Scientist: The target is an HPt domain-containing protein from Campylobacterota, possibly just one domain of it: MGTLMKESLDIAAEKFKSFGFNEEQINQLLATGKRDLEQEIEKLKTLLAEDSFNHEKINQSLHAIKGLLYNLGNNEAGDIMAELKNNQDSSEQINKIKKTLNL

The starting binder is a nanobody: EVQLVESGGGLVQPGGSLRLSCAASGFTDDYYISYWVRQAPGKGLEWVATIFQIWGLTYYVDSVKGRFTISRDNAKKSLYLQMNSLRAEDTAVYYCARDGSYYDSSGYYHGGGVYRGQGTLVTVSS

Predicted starting complex, target first:
């Protein structure tokens, strides 16, 4: 989680500079993106700790995490989330989700 | 196939107003950033305004603050730029753009990227 978050925020800062945003605007966007990504990862962590998996909600959470990563400009991590979302129907893929997100 | 189509450009006197529209089609993902850029004759692209879809936050280049308003209509899948108090230096081709991902009509996933329309010309002249 910490490495993914740091990488994503570093990428996002450069992306937002390229749009012409000033430092205050960038800091606001980074704070908003960090908060939302943390919240979605915590939501997914809770779903993965349940006795039986709600695959629909897990898929929704992976979709949201993917979208937030793209908003921050971390396209590589977003693509990984898209692959995990498409393959989360087995216990093997659930374990891959946990490993990828360091849960 | 994804498509962005701008409209609403034209000739207007200084101090006048125009409203630009951008219709989006073929996009199926909810997580995107929409923005307007412009290109004055003989110059490079200049960012004008941004709206973040999921947060609703808006940002503007300093030269247009207080005069331009970016907005969207989620039901119509449309992006707008209201331009008031127009000046000669606002003369440009205006493009709407979208940064994000989507699934195409065949279900193939397209990762993050920038999509831009053909543009609409705004001329501000006496």
């Amino acid at each position: 989680m910490g490495t993914l978050m740091k990488e994503s925020l570093d990428i996002a800062a450069e992306k937002f500079k390229s749009f012409g945003f000033n430092e205050e605007q960038i800091n606001q966007l980074l704070a908003t993106g960090k908060r939302d990504l943390e919240q979605e990862i915590e939501k997914l962590k809770t779903l993965l700790a349940e006795d039986s998996f709600n695959h629909e909600k897990i898929n929704q959470s992976l979709h949201a995490i993917k979208g937030l990563l793209y908003n921050l400009g971390n396209n590589e991590a977003g693509d990984i989330m898209a692959e995990l979302k498409n393959n989360q129907d087995s216990s093997e893929q659930i374990n891959k989700i946990k490993k990828t997100l360091n849960l | 196939e994804v498509q962005l189509v701008e409209s609403g450009g034209g000739l207007v006197q200084p101090g006048g107003s125009l409203r630009l529209s951008c219709a989006a089609s073929g996009f199926t993902d909810d997580y995107y950033i929409s923005y307007w850029v412009r290109q004055a004759p003989g110059k490079g692209l200049e960012w004008v305004a941004t709206i973040f879809q999921i947060w609703g936050l808006t940002y503007y280049v300093d030269s247009v603050k207080g005069r331009f308003t970016i907005s969207r209509d989620n039901a119509k899948k449309s992006l707008y730029l209201q331009m008031n108090s127009l000046r000669a230096e606002d003369t440009a081709v205006y493009y709407c753009a979208r940064d994000g991902s989507y699934y195409d009509s065949s279900g193939y996933y397209h990762g993050g990227g920038v999509y831009r329309g053909q543009g609409t010309l705004v001329t501000v002249s006496s």

How does it sit?

Colleague: Every structure and outcome here is computed rather than measured. Numbering runs sequentially along each chain, not by an antibody scheme.

The site is mostly helical. In the binder's CDR2, F52, I54, W55 and Y59 cover a hydrophobic surface including target F16, F21, L29 and L68. Binder I33, Y35 and W47 gather around target F19, while CDR3 reaches target Y70. Binder D29 and D99 form salt bridges with target K66 and K15, respectively.

Scientist: The first candidate combines I33T and G112T. Binder I33 rests against target F19 and N71, while G112 grazes target Y70 and N75. Would it be predicted to lose grip?

Colleague: Yes, its predicted grip loosens, so the starting design remains the running best. No reliable pose emerges. Threonine offers less hydrophobic surface than isoleucine and needs more room than glycine, so either replacement could be responsible.

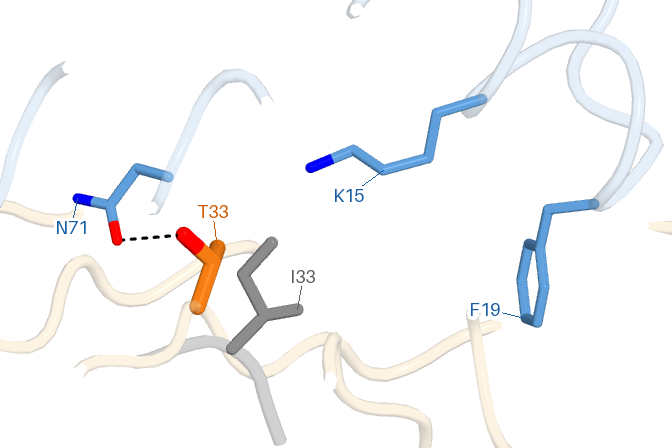
I33T near target K15, F19 and N71, with the old side chain gray, the new one orange and target residues blue. These views use one predicted model apiece and draw its polar contacts as dashes; the discussion ignores those that don't recur across predictions.

Scientist: Next come T28S, L57K and G111S. Binder T28 has no steady contact, L57 brushes target Q28 and L29, and G111 brushes target Y70 and D79. Briefly, their effect on predicted binding?

Colleague: They impair it severely, leaving the pose uncertain. Lysine may put charge too near the hydrophobic patch, but the three effects cannot be separated.

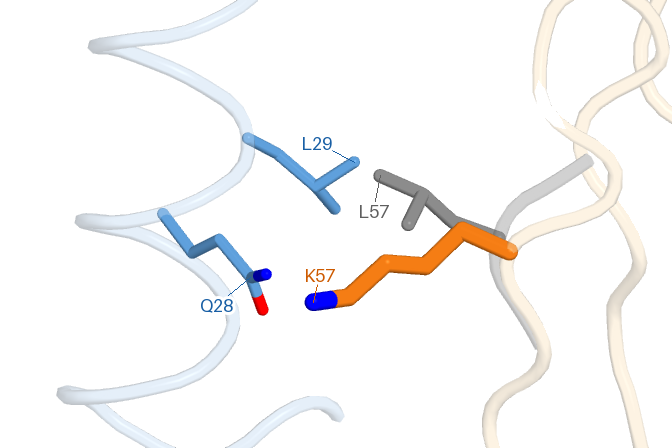
L57K near target Q28 and L29, overlaid on the earlier pose.

Scientist: Binder F52 nestles among target F16, F21 and L29. Does F52H reduce predicted affinity?

Colleague: Yes, sharply, and the binder cannot be placed with confidence. Histidine is smaller and more polar, probably a poor partner for three hydrophobic side chains.

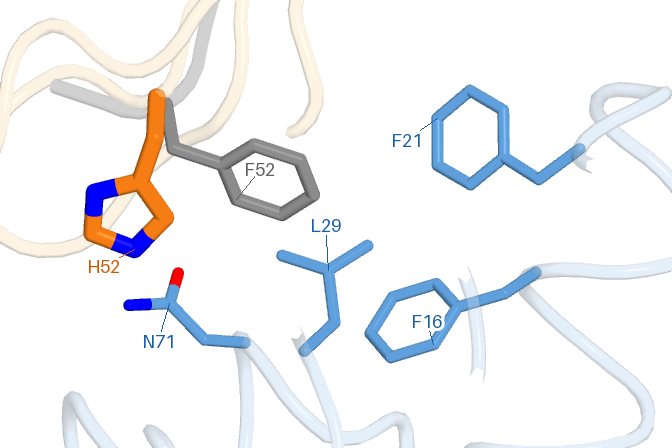
F52H among target F16, F21 and L29, overlaid on the earlier pose.

Scientist: Suppose someone swaps in D99E, where CDR3 forms its salt bridge with target K15. Would that upgrade binding?

Colleague: Yes, it is a predicted upgrade and becomes the running best. E99 keeps the bridge, and binder I54 gains packing against target N71. The extra methylene may let the charges pair while the binder settles more comfortably.

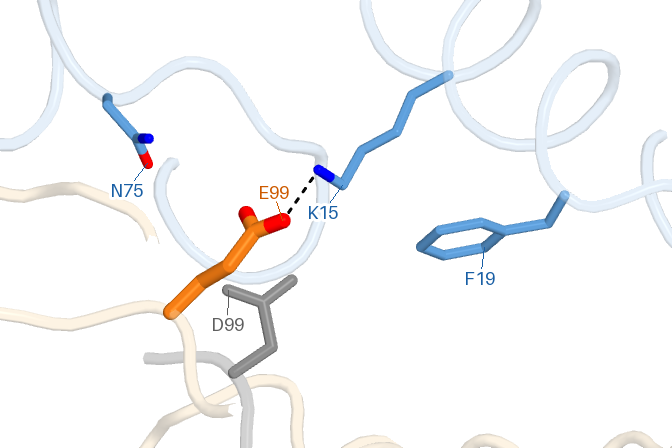
D99E near target K15, F19 and N75.

Scientist: Binder Y59 now lies against target F21 and Q25 and hydrogen-bonds to Q28. Where does Y59H stand relative to the running best?

Colleague: Far behind in predicted binding, without a dependable pose. Histidine probably cannot reproduce both tyrosine's broad packing surface and the reach of its hydroxyl.

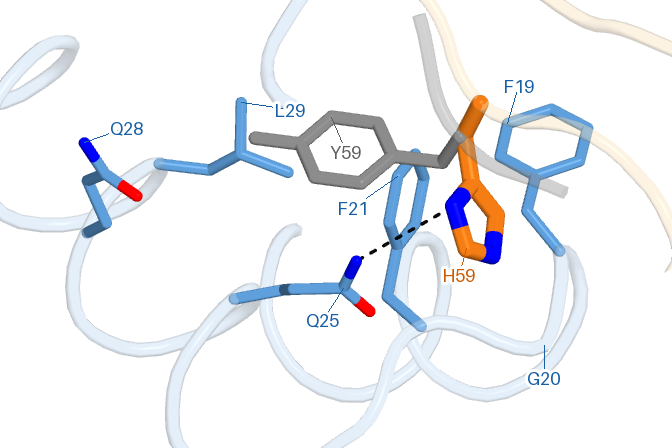
Y59H near target F21, Q25, Q28 and L29.

Scientist: Binder Q53, in CDR2, has no consistent target contact. Would a Q53K candidate lose grip?

Colleague: Yes, its modelled grip loosens greatly, and its placement is unclear. Direct contacts do not explain this, though a new charge might disturb the loop carrying binder F52 and W55.

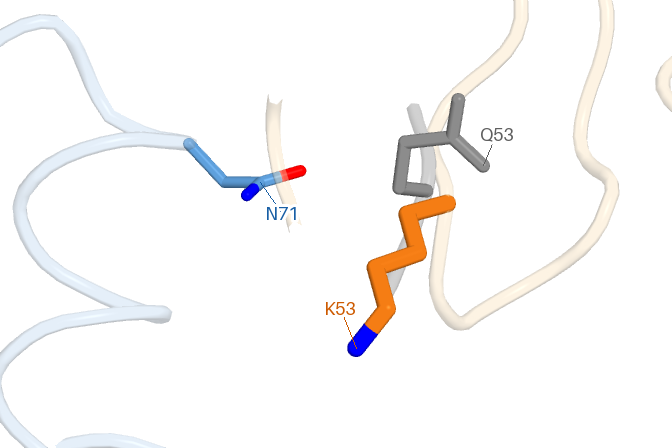
Q53K near target N71, overlaid on the earlier pose.

Scientist: F52M changes the binder's ring against target F16, F21 and L29, and Y103S changes a CDR3 residue that skims target N86. Briefly, this pair and binding?

Colleague: Predicted binding suffers badly, with no trustworthy pose. Flexible methionine may fill the cluster less well than a flat ring, although Y103S could contribute.

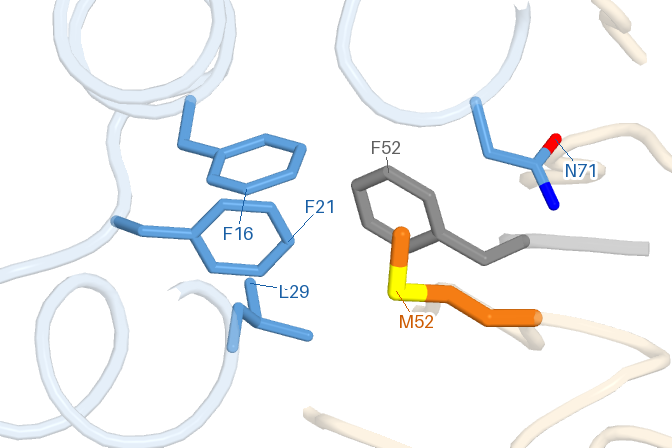
F52M among target F16, F21 and L29.

Scientist: Does F52Y alone, facing those same three target residues, reduce affinity?

Colleague: Yes, predicted affinity falls steeply, and no convincing pose remains. Tyrosine adds only a hydroxyl, suggesting that this spot lacks either the room or a hydrogen-bond partner for it.

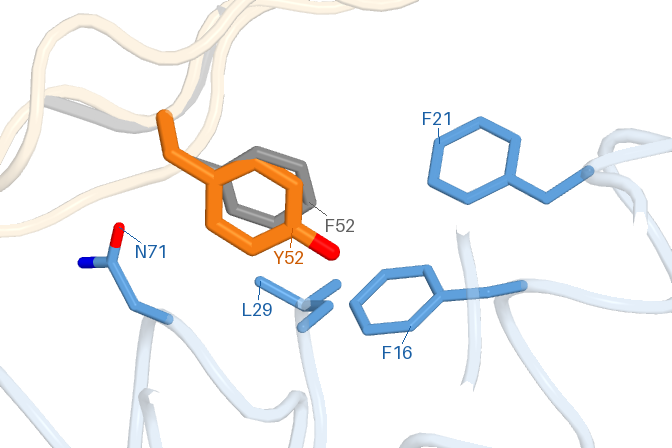
F52Y among target F16, F21 and L29, overlaid on the earlier pose.

Scientist: Suppose S34M, L57K and E99D go in together. Binder S34 has no steady contact, L57 grazes target Q28 and L29, and E99 pairs with target K15. An upgrade?

Colleague: No, a large predicted downgrade, with the pose unresolved. E99D undoes the earlier gain, and added bulk at 34 or charge at 57 may compound the loss.

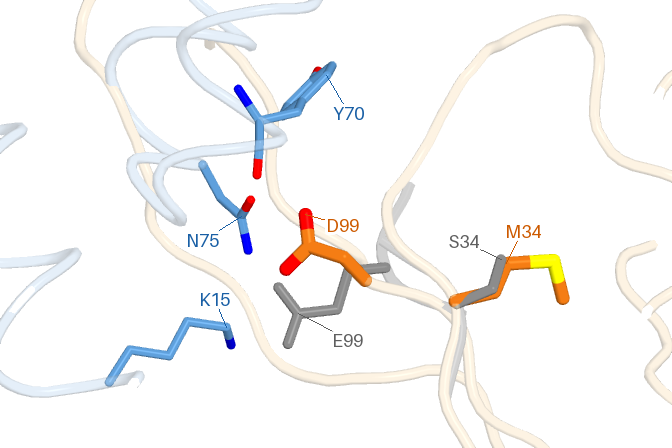
E99D and S34M with target K15, Y70 and N75, overlaid on the earlier pose.

Scientist: Now take Y32W, F52Y and G112Y. Binder Y32 skims target N71, F52 sits in its hydrophobic cluster, and the G112 backbone hydrogen-bonds to target D79. Where does this candidate stand?

Colleague: Far behind the running best in predicted binding, and without a clear pose. F52Y is damaging alone and may suffice to explain this, so little can be said about the other two.

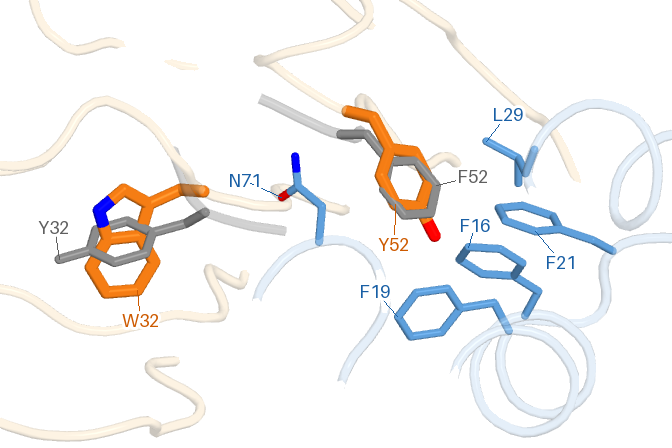
F52Y and Y32W with target F16, F19, F21, L29 and N71.

Scientist: Binder Y32 only brushes target N71, as L57 does target Q28 and L29. Would Y32H with L57V lose grip?

Colleague: Yes, its predicted grip loosens. H32 still brushes target N71, but V57 reaches only target L29, and binder Y59 loses its hydrogen bond to target Q28. Leucine may help support that neighboring bond, though Y32H could also matter.

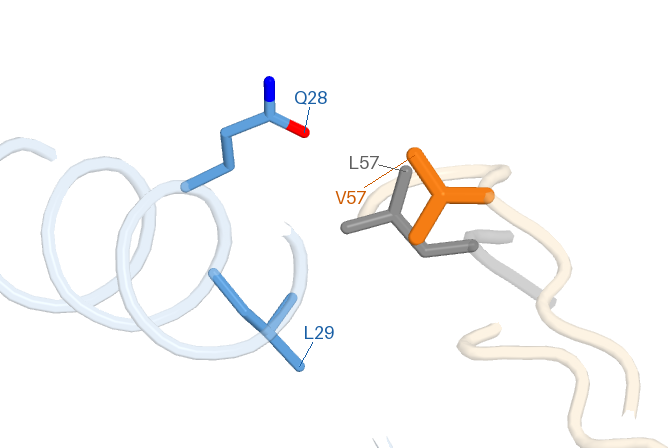
L57V beside target Q28 and L29.

Scientist: Y32N and L57E alter those same light contacts. Briefly, their effect on binding?

Colleague: They greatly impair predicted binding, and the new contacts cannot be read reliably. Glutamate may be unwelcome beside hydrophobic target L29, or losing the ring may unsettle CDR1.

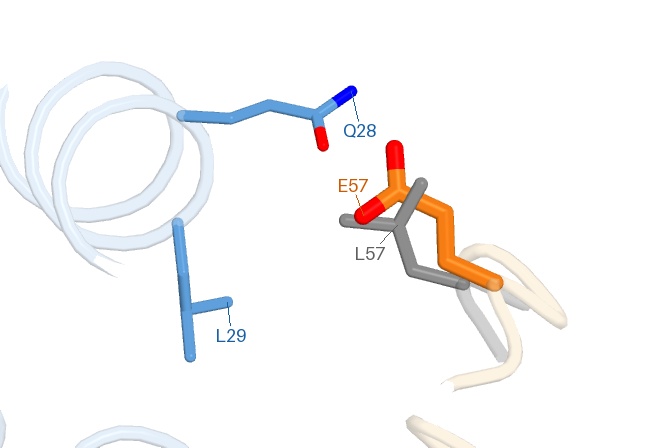
L57E beside target Q28 and L29, overlaid on the earlier pose.

Scientist: In the running best, binder I33 leans on target N71, G56 has no steady contact, and L57 skims target Q28 and L29. Do I33T, G56N and L57K reduce affinity?

Colleague: Yes, expected affinity drops heavily, with no secure pose. I33T and L57K both recur from earlier setbacks, but neither appears alone. Replacing glycine might also strain CDR2.

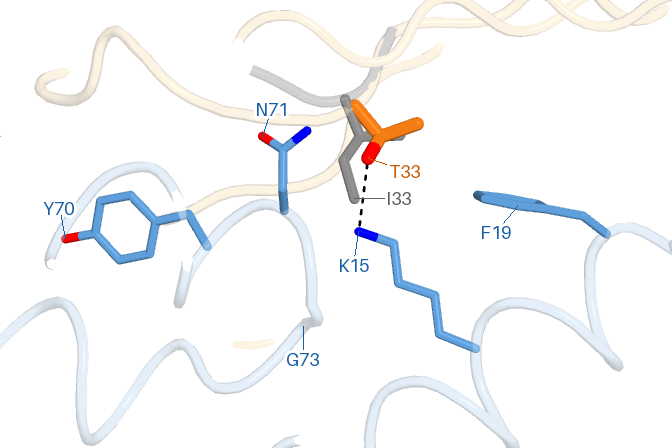
I33T near target F19, Y70 and N71.

Scientist: Suppose someone swaps in I33S and S101L, where binder I33 meets target N71 and S101 grazes target Y70. Is that an upgrade?

Colleague: No, a major downgrade in computed binding, with uncertain placement. Serine may leave a gap where isoleucine packs, while leucine may crowd CDR3.

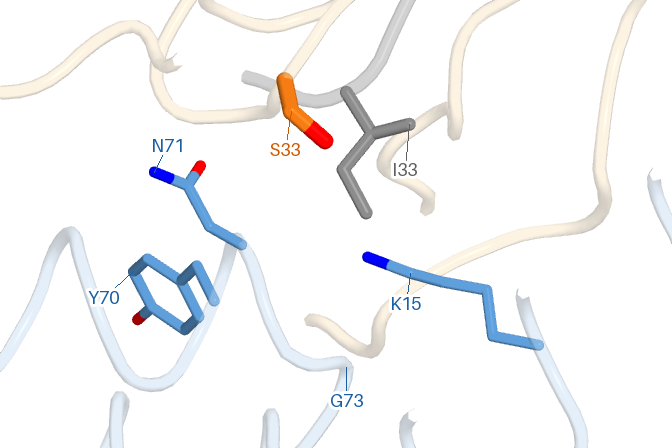
I33S near target K15, Y70 and N71.

Scientist: I33S with E99D changes the binder's packing against target N71 and its bridge to target K15. Where does that candidate stand?

Colleague: Far behind in predicted binding, again without a credible pose. It amounts to the starting design plus I33S, and that design does have a defined pose, which suggests that isoleucine's bulk matters. The running best still carries only D99E.

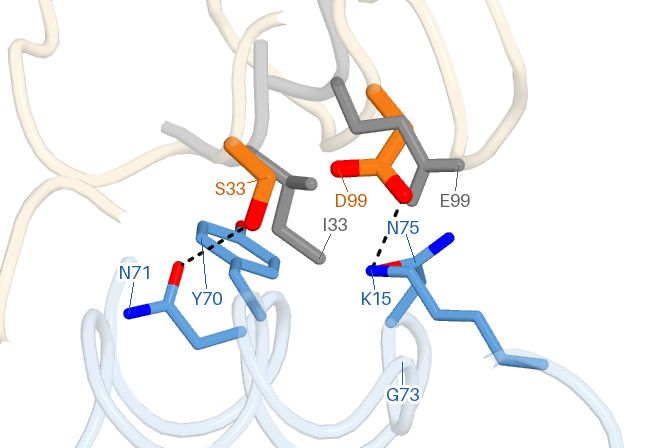
I33S and E99D near target K15, N71 and N75.

Scientist: Consider Y31D, Y109F and G112P. Binder Y31 lies against target H63 and G67. Binder Y109 hydrogen-bonds to target Y70 and contacts target A82, while the G112 backbone bonds to target D79. Would this candidate lose grip?

Colleague: No, its predicted grip tightens, and all three replacements join the running best. D31 makes a backbone hydrogen bond to target N71, P112 rests against target Y70 and N75, and F109 only skims target Y70 and D79. Binder Y32 also gains packing against target Y70. Proline may stiffen CDR3 while adding nonpolar surface, but no single replacement can take the credit.

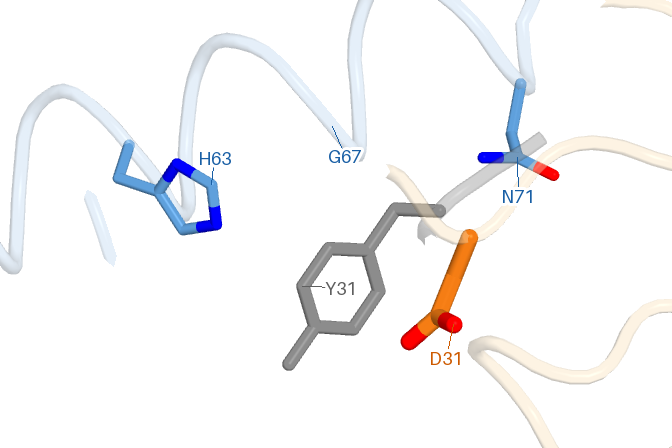
Y31D near target H63, G67 and N71.

Scientist: In this running best, binder D30 forms a salt bridge with target K66, Y35 meets target F19, and F52 still contacts target F16, F21 and L29. Briefly, D30G, Y35K and F52W, and binding?

Colleague: They severely impair predicted binding and leave no firm pose. A lost bridge, a charge beside target F19 and an oversized ring at binder position 52 are all plausible causes.

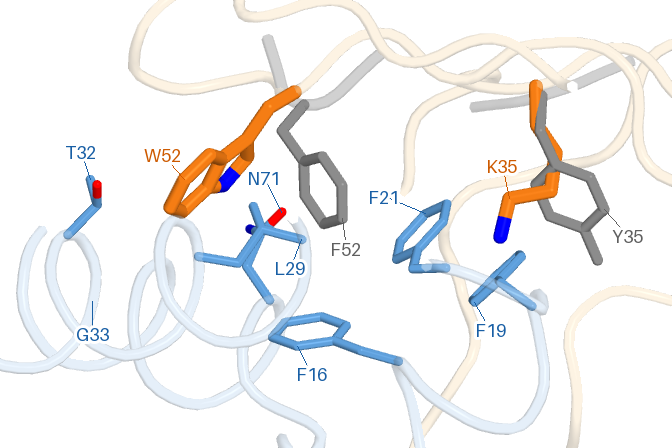
F52W and Y35K with target F16, F19, F21 and L29, overlaid on the earlier pose.

Scientist: Binder T50 presses against target F21, part of the cluster that binder F52 contacts. Do T50D and F52P reduce affinity?

Colleague: Yes, modelled affinity falls a long way, and the pose is undetermined. Aspartate probably buries a charge, while proline removes the aromatic ring and may distort CDR2.

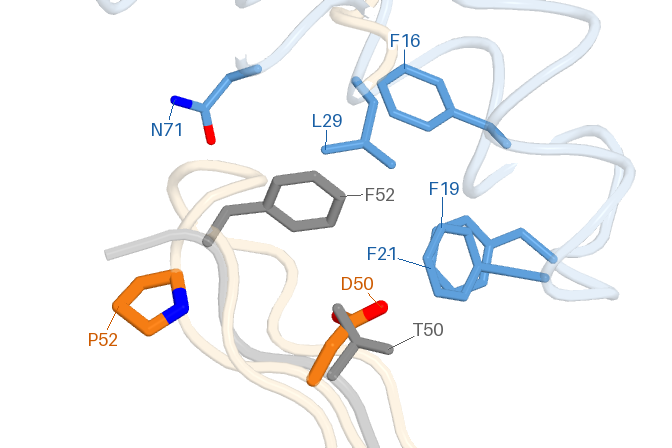
F52P and T50D with target F16, F21 and L29, overlaid on the earlier pose.

Scientist: Suppose Y32D and T58I go in. Binder Y32 now rests against target Y70, and T58 has no steady contact. Would that upgrade binding?

Colleague: Yes, it is a predicted upgrade, and both are kept. Neither new residue contacts the target steadily, but binder L57 gains packing against target T32, as does binder F109 against target Y70. The benefit seems indirect, perhaps from the loops settling differently, and either replacement could drive it.

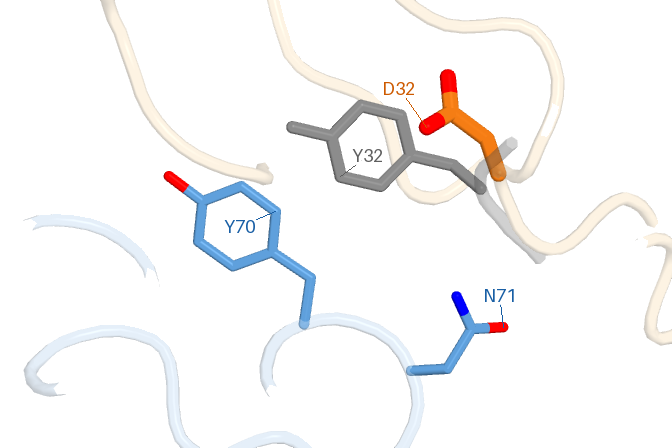
Y32D near target Y70 and N71.

Scientist: Which design is best overall?

Colleague: That last candidate, carrying Y31D, Y32D, T58I, D99E, Y109F and G112P. Its predicted binding is far better than the starting design's, and its interface is modelled with confidence.

Its sequence is: EVQLVESGGGLVQPGGSLRLSCAASGFTDDDDISYWVRQAPGKGLEWVATIFQIWGLIYYVDSVKGRFTISRDNAKKSLYLQMNSLRAEDTAVYYCAREGSYYDSSGYFHGPGVYRGQGTLVTVSS

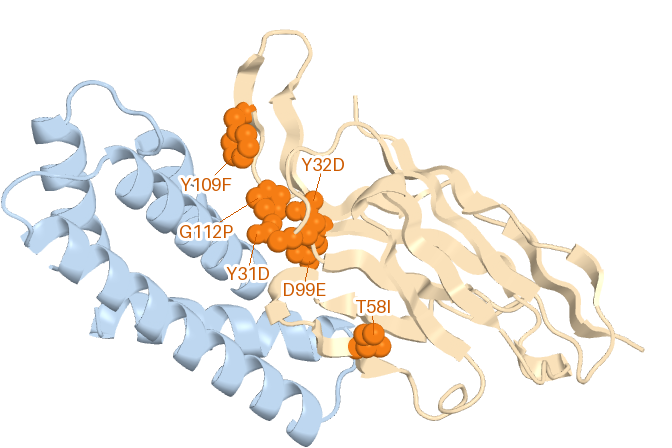
The final complex, with the target pale blue, the binder pale orange and side chains that differ from the start as orange spheres.

Scientist: What does this target want from a binder?

Colleague: The predictions favor a hydrophobic center built on CDR2. The clearest preferences are phenylalanine at 52, against target F16, F21 and L29, and tyrosine at 59, which combines packing with a hydrogen bond to target Q28. Binder I54 and W55 cover target L68, with W55 also bonding to target D36, although neither is varied here. Binder Y35, W47 and T50 cover target F19 and F21.

Around that center, they favor isoleucine at 33, leucine at 57, glutamate at 99 for target K15, and an acidic CDR1 residue for target K66. Aspartate at 31, phenylalanine at 109 and proline at 112 are favored as a group, as are aspartate at 32 and isoleucine at 58.

They argue against histidine or even tyrosine at 52, histidine at 59 and lysine at 53. With less certainty, because those replacements come in combinations, they also disfavor methionine, tryptophan or proline at 52, small polar residues at 33, and charge at 35, 50 or 57 beside the target's hydrophobic patch.